Interviewer: What surface does the binder cover on this HotDog ACOT-type domain-containing protein from Burkholderiales?

Designer: A patch of strands, helix and neighbouring loops. All the structures here, and the binding verdicts drawn from them, are computed rather than measured.

Interviewer: The target sequence is: MDWPTALSSASSTEMLRSELVLPRHANHYGTLFGPEALSWLGQNAHMVATRFCFQDIVMVAVKDVQFLAPVPLGSVLHIHSRVSRVGGTSMTVEVHARIDNAAPSDVLRATFEMVAVAAGKPCRITPRTPSEPQPLTSSASDL

The starting minibinder, 68 residues long, is: DDDDDILRLNIDNQVDEDGKPYIRVEARYGGEEYVFEVPYDDAFDWSDQYNSFFVPLKPVAPAFFGYR

In silico complex, binder last:
């Protein structure tokens, strides 16, 4: 699994953010509490989905969540999220995280299934910044 | 990789035979598999509820889900 060496701040499909693990985030063992970690991954998935399209997004599933190693109190957790698939109303966001150390490997992974909604129902995804070639018949208002 | 120290989860919305929603959590840790089913209302916001629905995982993986 590739880790980005650099991200443009203008990327519409990827995001890299960092969190400092503070005592309020840790369990009694001095490591990041699992539900807190998953919440951070989900928030990052939501952020990149919303960057991809300015639509209301709901999370409908979380798959293949892996807690690969405990994250010690005081660590800086770097979270990379990427839109890996776009369907008609849904998208898949892959998220993985690493801490600063001498062994740069993932400590967390998860895959989020996200759906665009309007009036409580799934709706077609409209990318904010289309990355695909436009059909010749596409509307001139698609900017 | 199937390392016994890795906690792996799948979390899906499900609907029971009566049409009531629940969350199904499949967990693998220490060479064992666990399934948890947690009922919830249809108005449940997934992103807000993850922190509150992982209490059943504390006995399985205390290093990740212990008390705070």
């Amino acid at each position: 699994m590739d880790w980005p060496t650099a991200l443009s701040s203008a990327s519409s499909t990827e995001m890299l953010r960092s969190e400092l693990v503070l005592p309020r985030h840790a369990n009694h063992y001095g490591t990041l509490f699992g539900p807190e970690a998953l919440s951070w991954l989900g928030q990052n998935a939501h952020m990149v989905a919303t960057r991809f399209c300015f639509q209301d997004i709901v999370m409908v599933a979380v798959k293949d969540v892996q807690f690969l190693a405990p994250v010690p109190l005081g660590s800086v957790l770097h979270i990379h999220s990427r839109v890996s698939r776009v369907g008609g109303t849904s998208m898949t966001v892959e998220v993985h995280a690493r801490i600063d150390n001498a062994a740069p490997s993932d400590v967390l992974r998860a895959t989020f299934e996200m759906v665009a909604v309007a009036a409580g129902k799934p709706c077609r995804i409209t990318p904010r910044t289309p990355s695909e070639p436009q059909p010749l018949t596409s509307s001139a208002s698609d900017l | 990789d199937d390392d016994d120290d890795i906690l792996r989860l799948n979390i899906d919305n499900q609907v029971d035979e009566d049409g009531k929603p629940y969350i199904r959590v499949e967990a693998r840790y220490g060479g064992e598999e666990y399934v948890f089913e947690v009922p919830y209302d249809d108005a449940f916001d997934w992103s807000d509820q993850y922190n509150s629905f992982f209490v059943p995982l504390k006995p399985v993986a205390p290093a990740f889900f212990g008390y705070r």

How do you rate F54H with Y67F?

Designer: Harmful, by prediction. The swaps put a polar ring in the binder's helix and remove a loop hydroxyl. Neither the start nor this variant docks convincingly, so contacts offer no explanation.

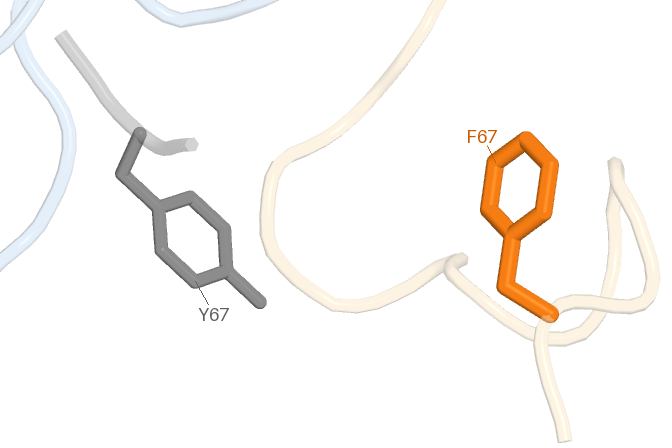
Binder swap Y67F, with no target residue near enough to draw; close-ups show old side chains gray, new ones orange and target residues blue. Throughout, dashed lines are the polar contacts of just the one model drawn; the discussion ignores those that don't recur across predictions.

Interviewer: Do W46D and F54K help or hurt?

Designer: They are predicted to hurt. Two aromatics in the binder's helix become charged, and its placement stays uncertain.

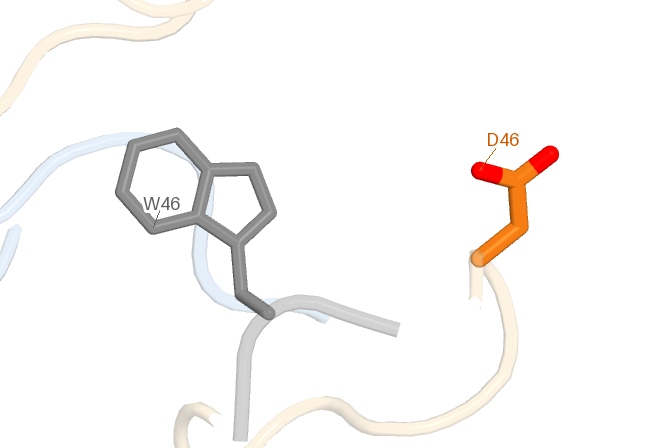
W46D, with no target residue close enough to show.

Interviewer: Do R8Y and L9Q raise, lower or preserve binding?

Designer: They lower it in the model. The binder's first strand loses a charge at one position and turns polar at the next, still without a reliable pose.

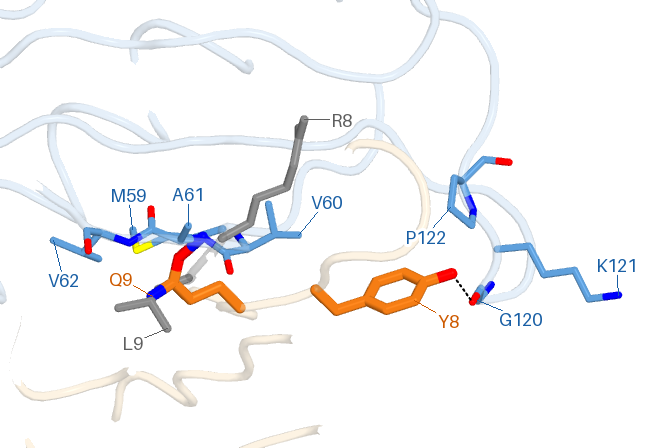
R8Y and L9Q near target Met59 to Val62.

Interviewer: Does N10K with F64W show enhanced affinity?

Designer: No, expected affinity is diminished. The strand gains a charge and a loop gains a larger ring, but docking remains unsettled. The start is still the incumbent.

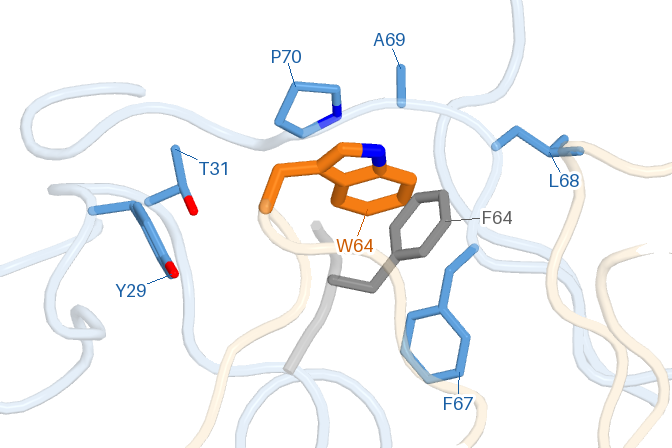
F64W near target Tyr29, Thr31 and Phe67 to Pro70.

Interviewer: Do Q49L and F53L improve binding?

Designer: Yes, greatly, as modelled, and both are kept. A credible complex appears, although binder Leu49 makes no steady contact and Leu53 only grazes target Leu38. Leucine suits helices, so the pair may help this one settle, but neither swap can be credited alone.

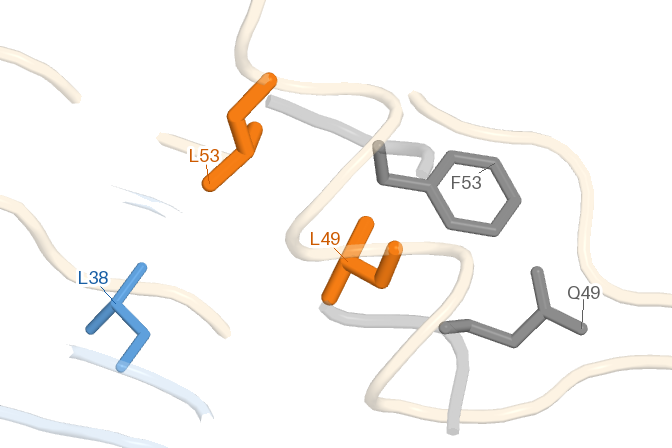
Q49L and F53L, with target Leu38.

Interviewer: Would R68Q disrupt binding to this new incumbent's target?

Designer: No, predicted binding looks undisturbed, and the incumbent stays. Binder Arg68 forms a salt bridge with target Glu36, hydrogen-bonds to the Arg24 backbone and rests on Phe33. Glutamine loses all that, and binder Tyr67 loses a backbone bond to target His28, so these contacts seem dispensable.

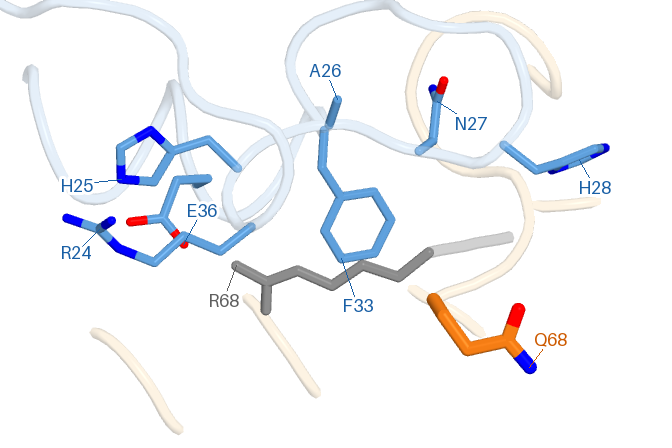
R68Q beside target Arg24, His28, Phe33 and Glu36.

Interviewer: Rate the trial combining L7A, D12E and F54Y.

Designer: Most likely harmful, the prediction says, and the pose becomes unreliable. In the incumbent, binder Leu7 lies against target Phe67 and bonds to its backbone, binder Asp12 pairs with target Lys63, and binder Phe54 touches target Phe33. With all three altered, no culprit stands out.

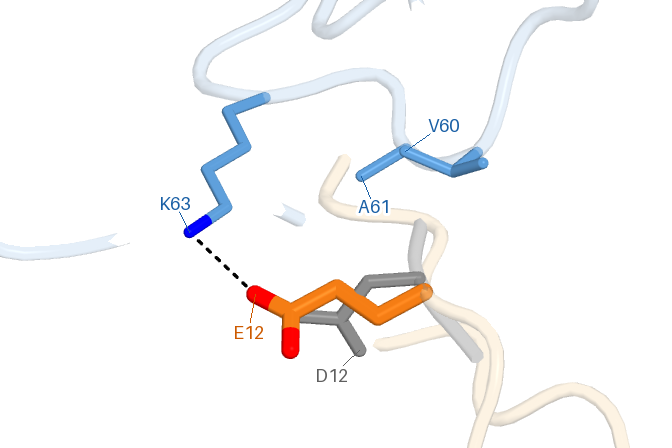
D12E near target Val60, Ala61 and Lys63.

Interviewer: Do L9I, F64G and G66Q help or hurt?

Designer: They hurt computed binding. Binder Ile9 keeps leucine's contacts with target Val65 and Phe67, and the new Gln66 reaches target Asn27 and Tyr29. But glycine at binder position 64 gives up the ring's packing against target Phe67, Ala69 and Pro70, and the backbone bond to Gly34 goes too. That lost hydrophobic cover is a plausible cost, though it isn't isolated.

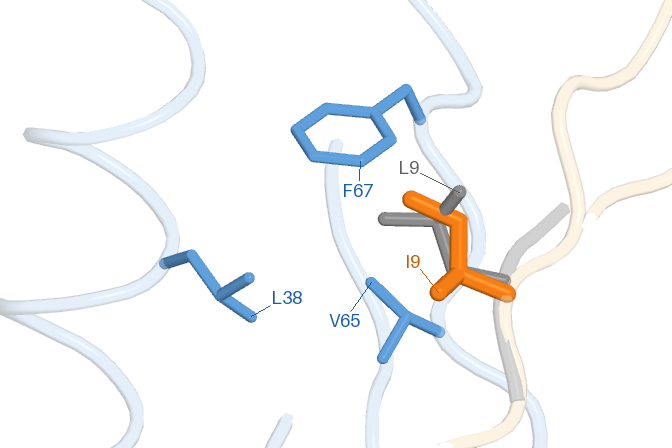
L9I beside target Leu38, Val65 and Phe67.

Interviewer: Which way do W46A and R68Q move binding?

Designer: Down, by prediction. Binder Trp46 covers target Met59 through Val62 and hydrogen-bonds to the Met59 backbone, while alanine makes no lasting contact. Binder Gln68 here retains target Arg24 and Phe33 but loses Glu36. Since R68Q alone is neutral, suspicion falls on W46A, at least in this background.

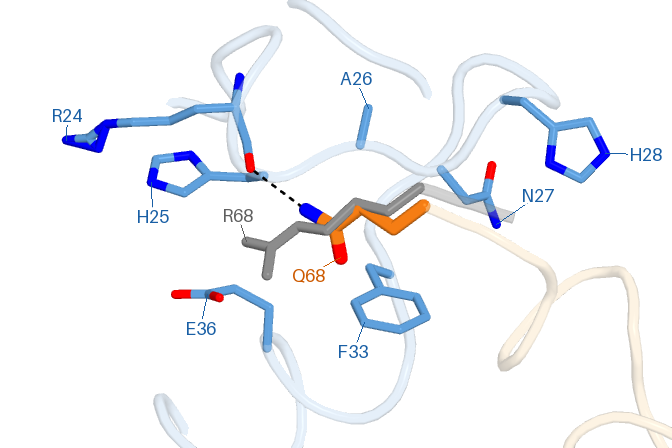
R68Q among target Arg24, His28, Phe33 and Glu36.

Interviewer: Does F65E with R68Q bind more tightly than the incumbent?

Designer: No, expected affinity is far lower, and the docking falls apart. Binder Phe65 sits against target Gly34, Pro35 and Phe67, a nonpolar spot with nothing to offset a carboxylate. Given that R68Q is tolerated alone, glutamate is the likelier cause.

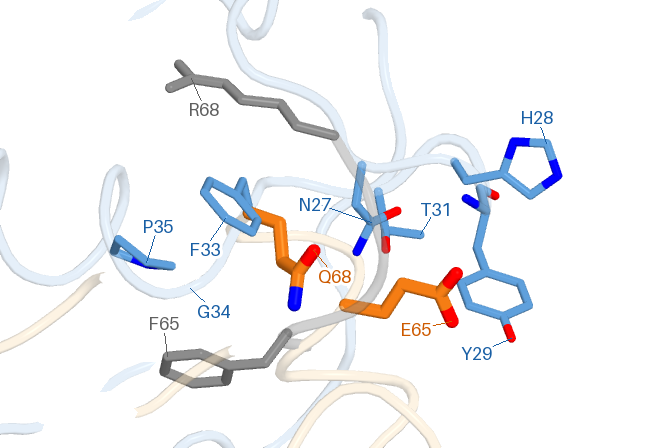
F65E and R68Q overlaid on the earlier pose, near target His28, Phe33, Gly34 and Pro35.

Interviewer: Do D1M, D12F and F44M improve binding?

Designer: Yes, in the model, and all three carry forward. On the binder's strand, Phe12 trades aspartate's salt bridge with target Lys63 for packing against Lys63 and Ala61. A ring can lie along lysine's hydrocarbon stem, which may explain the gain. Binder loop positions 1 and 44 have no steady target contact before or after, but could contribute indirectly.

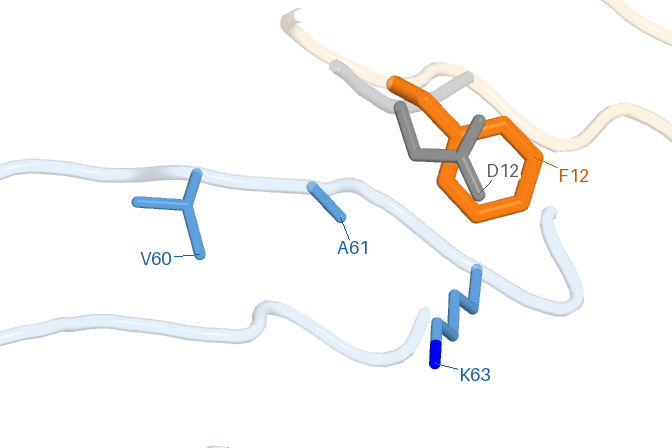
D12F beside target Val60, Ala61 and Lys63.

Interviewer: Would G66Q alone disrupt binding?

Designer: Yes, predicted binding suffers. Binder Gly66 brushes target Asn27 and Phe33. Glutamine presses on Asn27, but binder Phe64 slips off target Ala69 and Pro70, and binder Phe54 leaves target Phe33. Glycine may permit a loop shape that seats its neighbours, so this swap could also share the blame in its earlier combination.

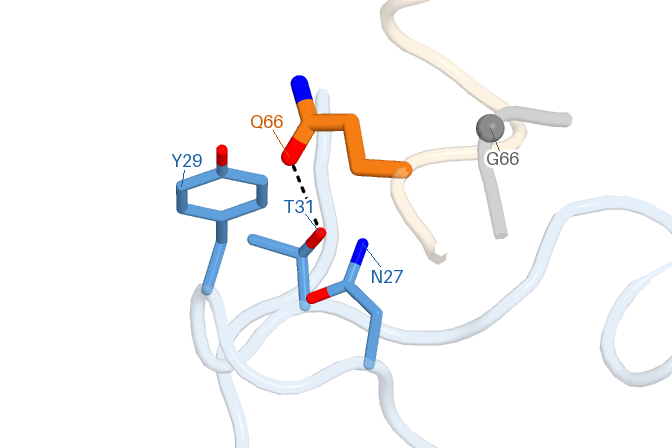
G66Q near target Asn27, Tyr29 and Thr31.

Interviewer: How do you rate L7A, Y67E and R68E?

Designer: Very harmful, as computed. Binder Ala7 keeps its contacts with target Phe67, and the glutamates stay near target His28, as the old residues do. However, binder Tyr50 and Phe65 both lose target Pro35, while binder Phe54 shifts from target Phe33 to Pro35, Leu38 and Phe67. Added negative charge may unsettle the loop, though the swaps aren't separated.

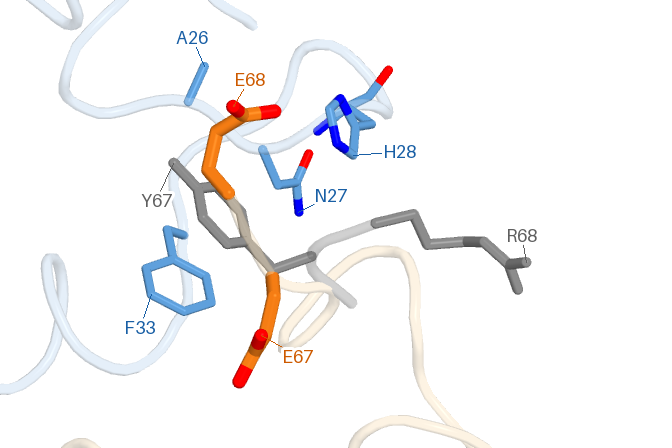
Y67E and R68E near target Asn27, His28 and Phe33.

Interviewer: Does P62W help or hurt?

Designer: It is predicted to hurt badly. Binder Pro62 only skims target Tyr29, whereas tryptophan leans on it, and new contacts appear elsewhere. Those gains don't explain the result; perhaps the loop needs proline's rigidity.

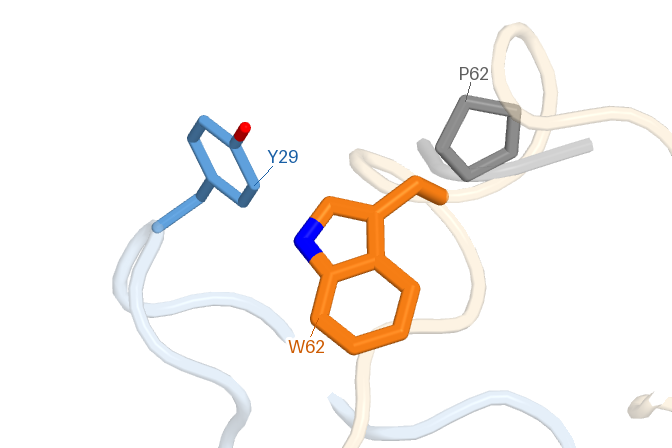
P62W beside target Tyr29.

Interviewer: Does D48I raise, lower or preserve binding?

Designer: It lowers modelled binding. Neither side chain at this binder helix position holds a target contact, so the interface gives no reason. Isoleucine may suit an exposed site poorly.

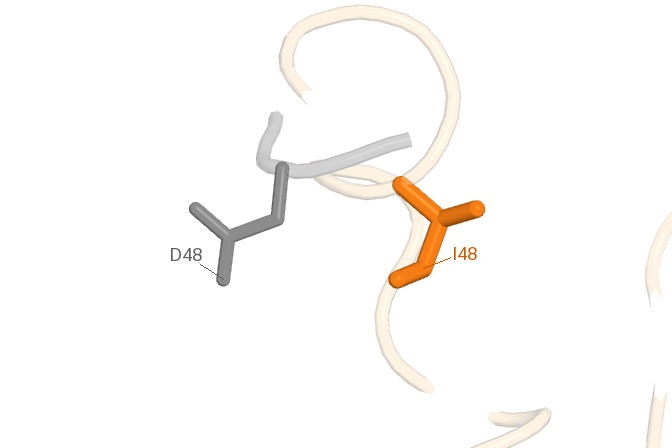
D48I, with no target residue within drawing range.

Interviewer: Does W46A with F54K show enhanced affinity?

Designer: Yes, predicted affinity is greatly enhanced, and this becomes the incumbent. Alanine gives up binder Trp46's packing on target Met59 and Val62, binder Lys54 touches target Phe33 as phenylalanine does, and binder Tyr50 loses target Pro35. Those contacts don't account for the gain. Each swap also appears in an earlier losing pair, so their value probably depends on each other or on the background.

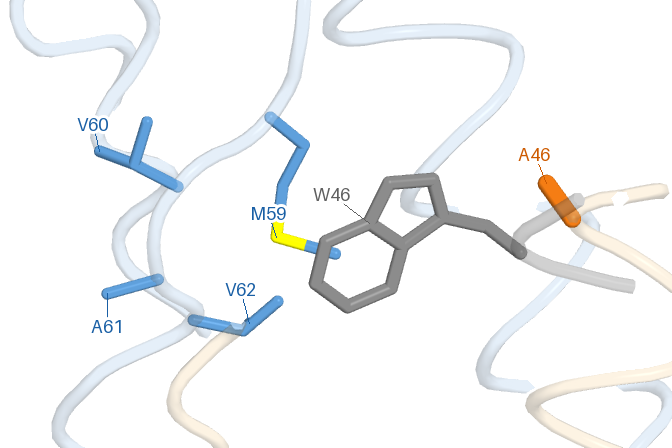
W46A beside target Met59 to Val62.

Interviewer: Does A43P improve binding?

Designer: Yes, by prediction, and it is kept. Neither residue engages the target, and binder Leu9 even loses a backbone bond to target Asp64. Proline may stiffen the loop leading into the binder's helix.

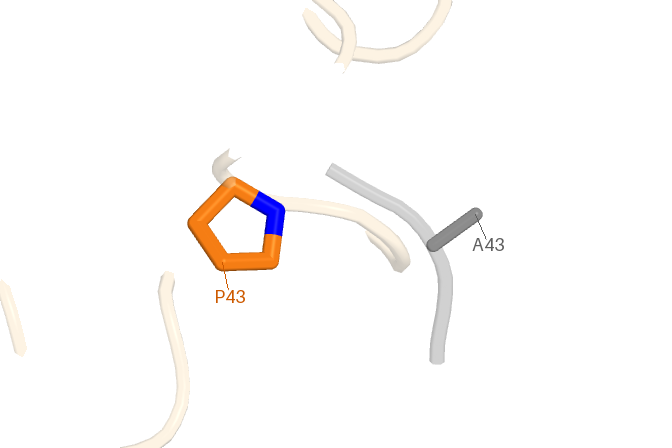
A43P, with no target residue near enough to appear.

Interviewer: Would D2S disrupt binding?

Designer: No, computed binding is about the same, so the incumbent stands. This position at the binder's tip has no stable target contact, charged or not.

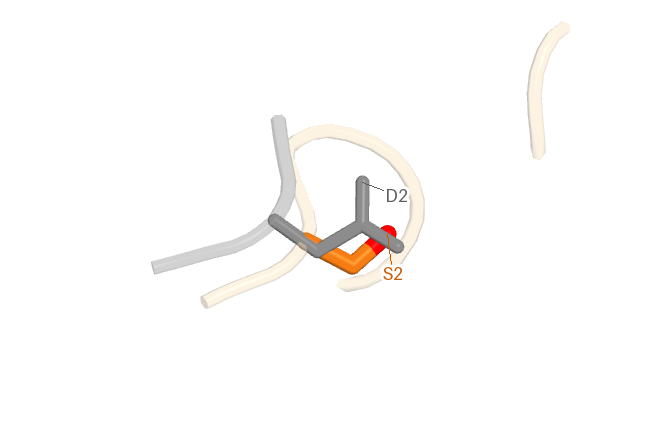
D2S, with no target residue nearby to draw.

Interviewer: Rate Y50F.

Designer: Most likely neutral in the model, and it isn't adopted. Binder Tyr50 lies against target Pro35, Leu38 and Ser39 in this comparison. Phenylalanine keeps Leu38 and Ser39 and exchanges Pro35 for Met59 and Val62, suggesting the hydroxyl matters little.

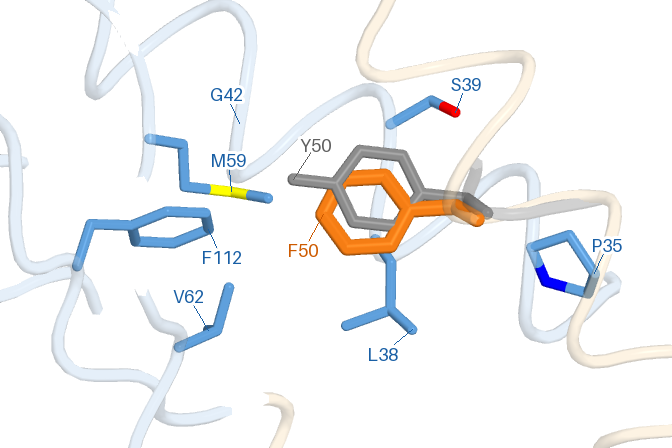
Y50F among target Pro35, Leu38, Ser39, Met59 and Val62.

Interviewer: Which design comes out best overall?

Designer: The one carrying D1M, D12F, A43P, F44M, W46A, Q49L, F53L and F54K. It is predicted to bind far better than the start, with a confidently modelled interface.

Its sequence is: MDDDDILRLNIFNQVDEDGKPYIRVEARYGGEEYVFEVPYDDPMDASDLYNSLKVPLKPVAPAFFGYR

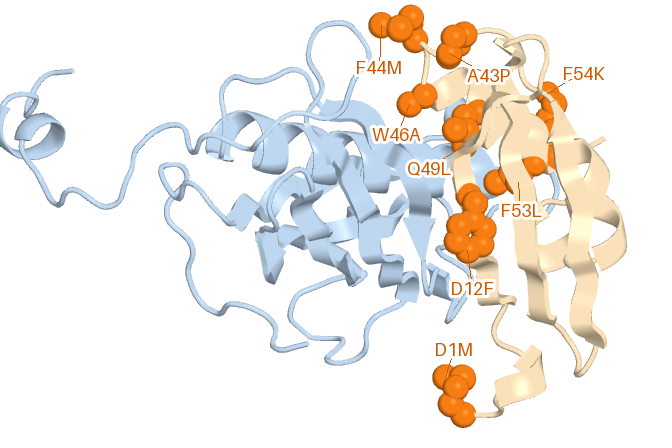
The final complex, target pale blue and binder pale orange, with side chains that differ from the start as orange spheres.

Interviewer: What does this target want from a binder?

Designer: The predictions favor a strand that pairs with the target's own. Binder Leu7, Leu9, Ile11 and Asn13 make backbone bonds to target Phe67, Val65, Val62 and Val60 respectively, and their mostly hydrophobic side chains add packing. Binder Phe12, over target Ala61, suggests that a salt bridge isn't needed there.

They also favor aromatics at binder loop positions 64 and 65, covering target Gly34, Pro35, Phe67, Ala69 and Pro70, with binder Pro62 and Gly66 left in place. On the binder's helix, they favor Leu49 against target Met59, either tyrosine or phenylalanine at 50 against target Leu38 and Ser39, and Ala46 together with Lys54, which meets target Phe33. Proline at 43 appears to help from outside the interface.

They disfavor bulk at binder positions 62 and 66, isoleucine at 48, and the combinations that strip the ring from 64 or put glutamate at 65, 67 or 68. An extra contact isn't enough to earn a better prediction, and those modelled around the loop seem to count for less than keeping its shape and its hydrophobic rings.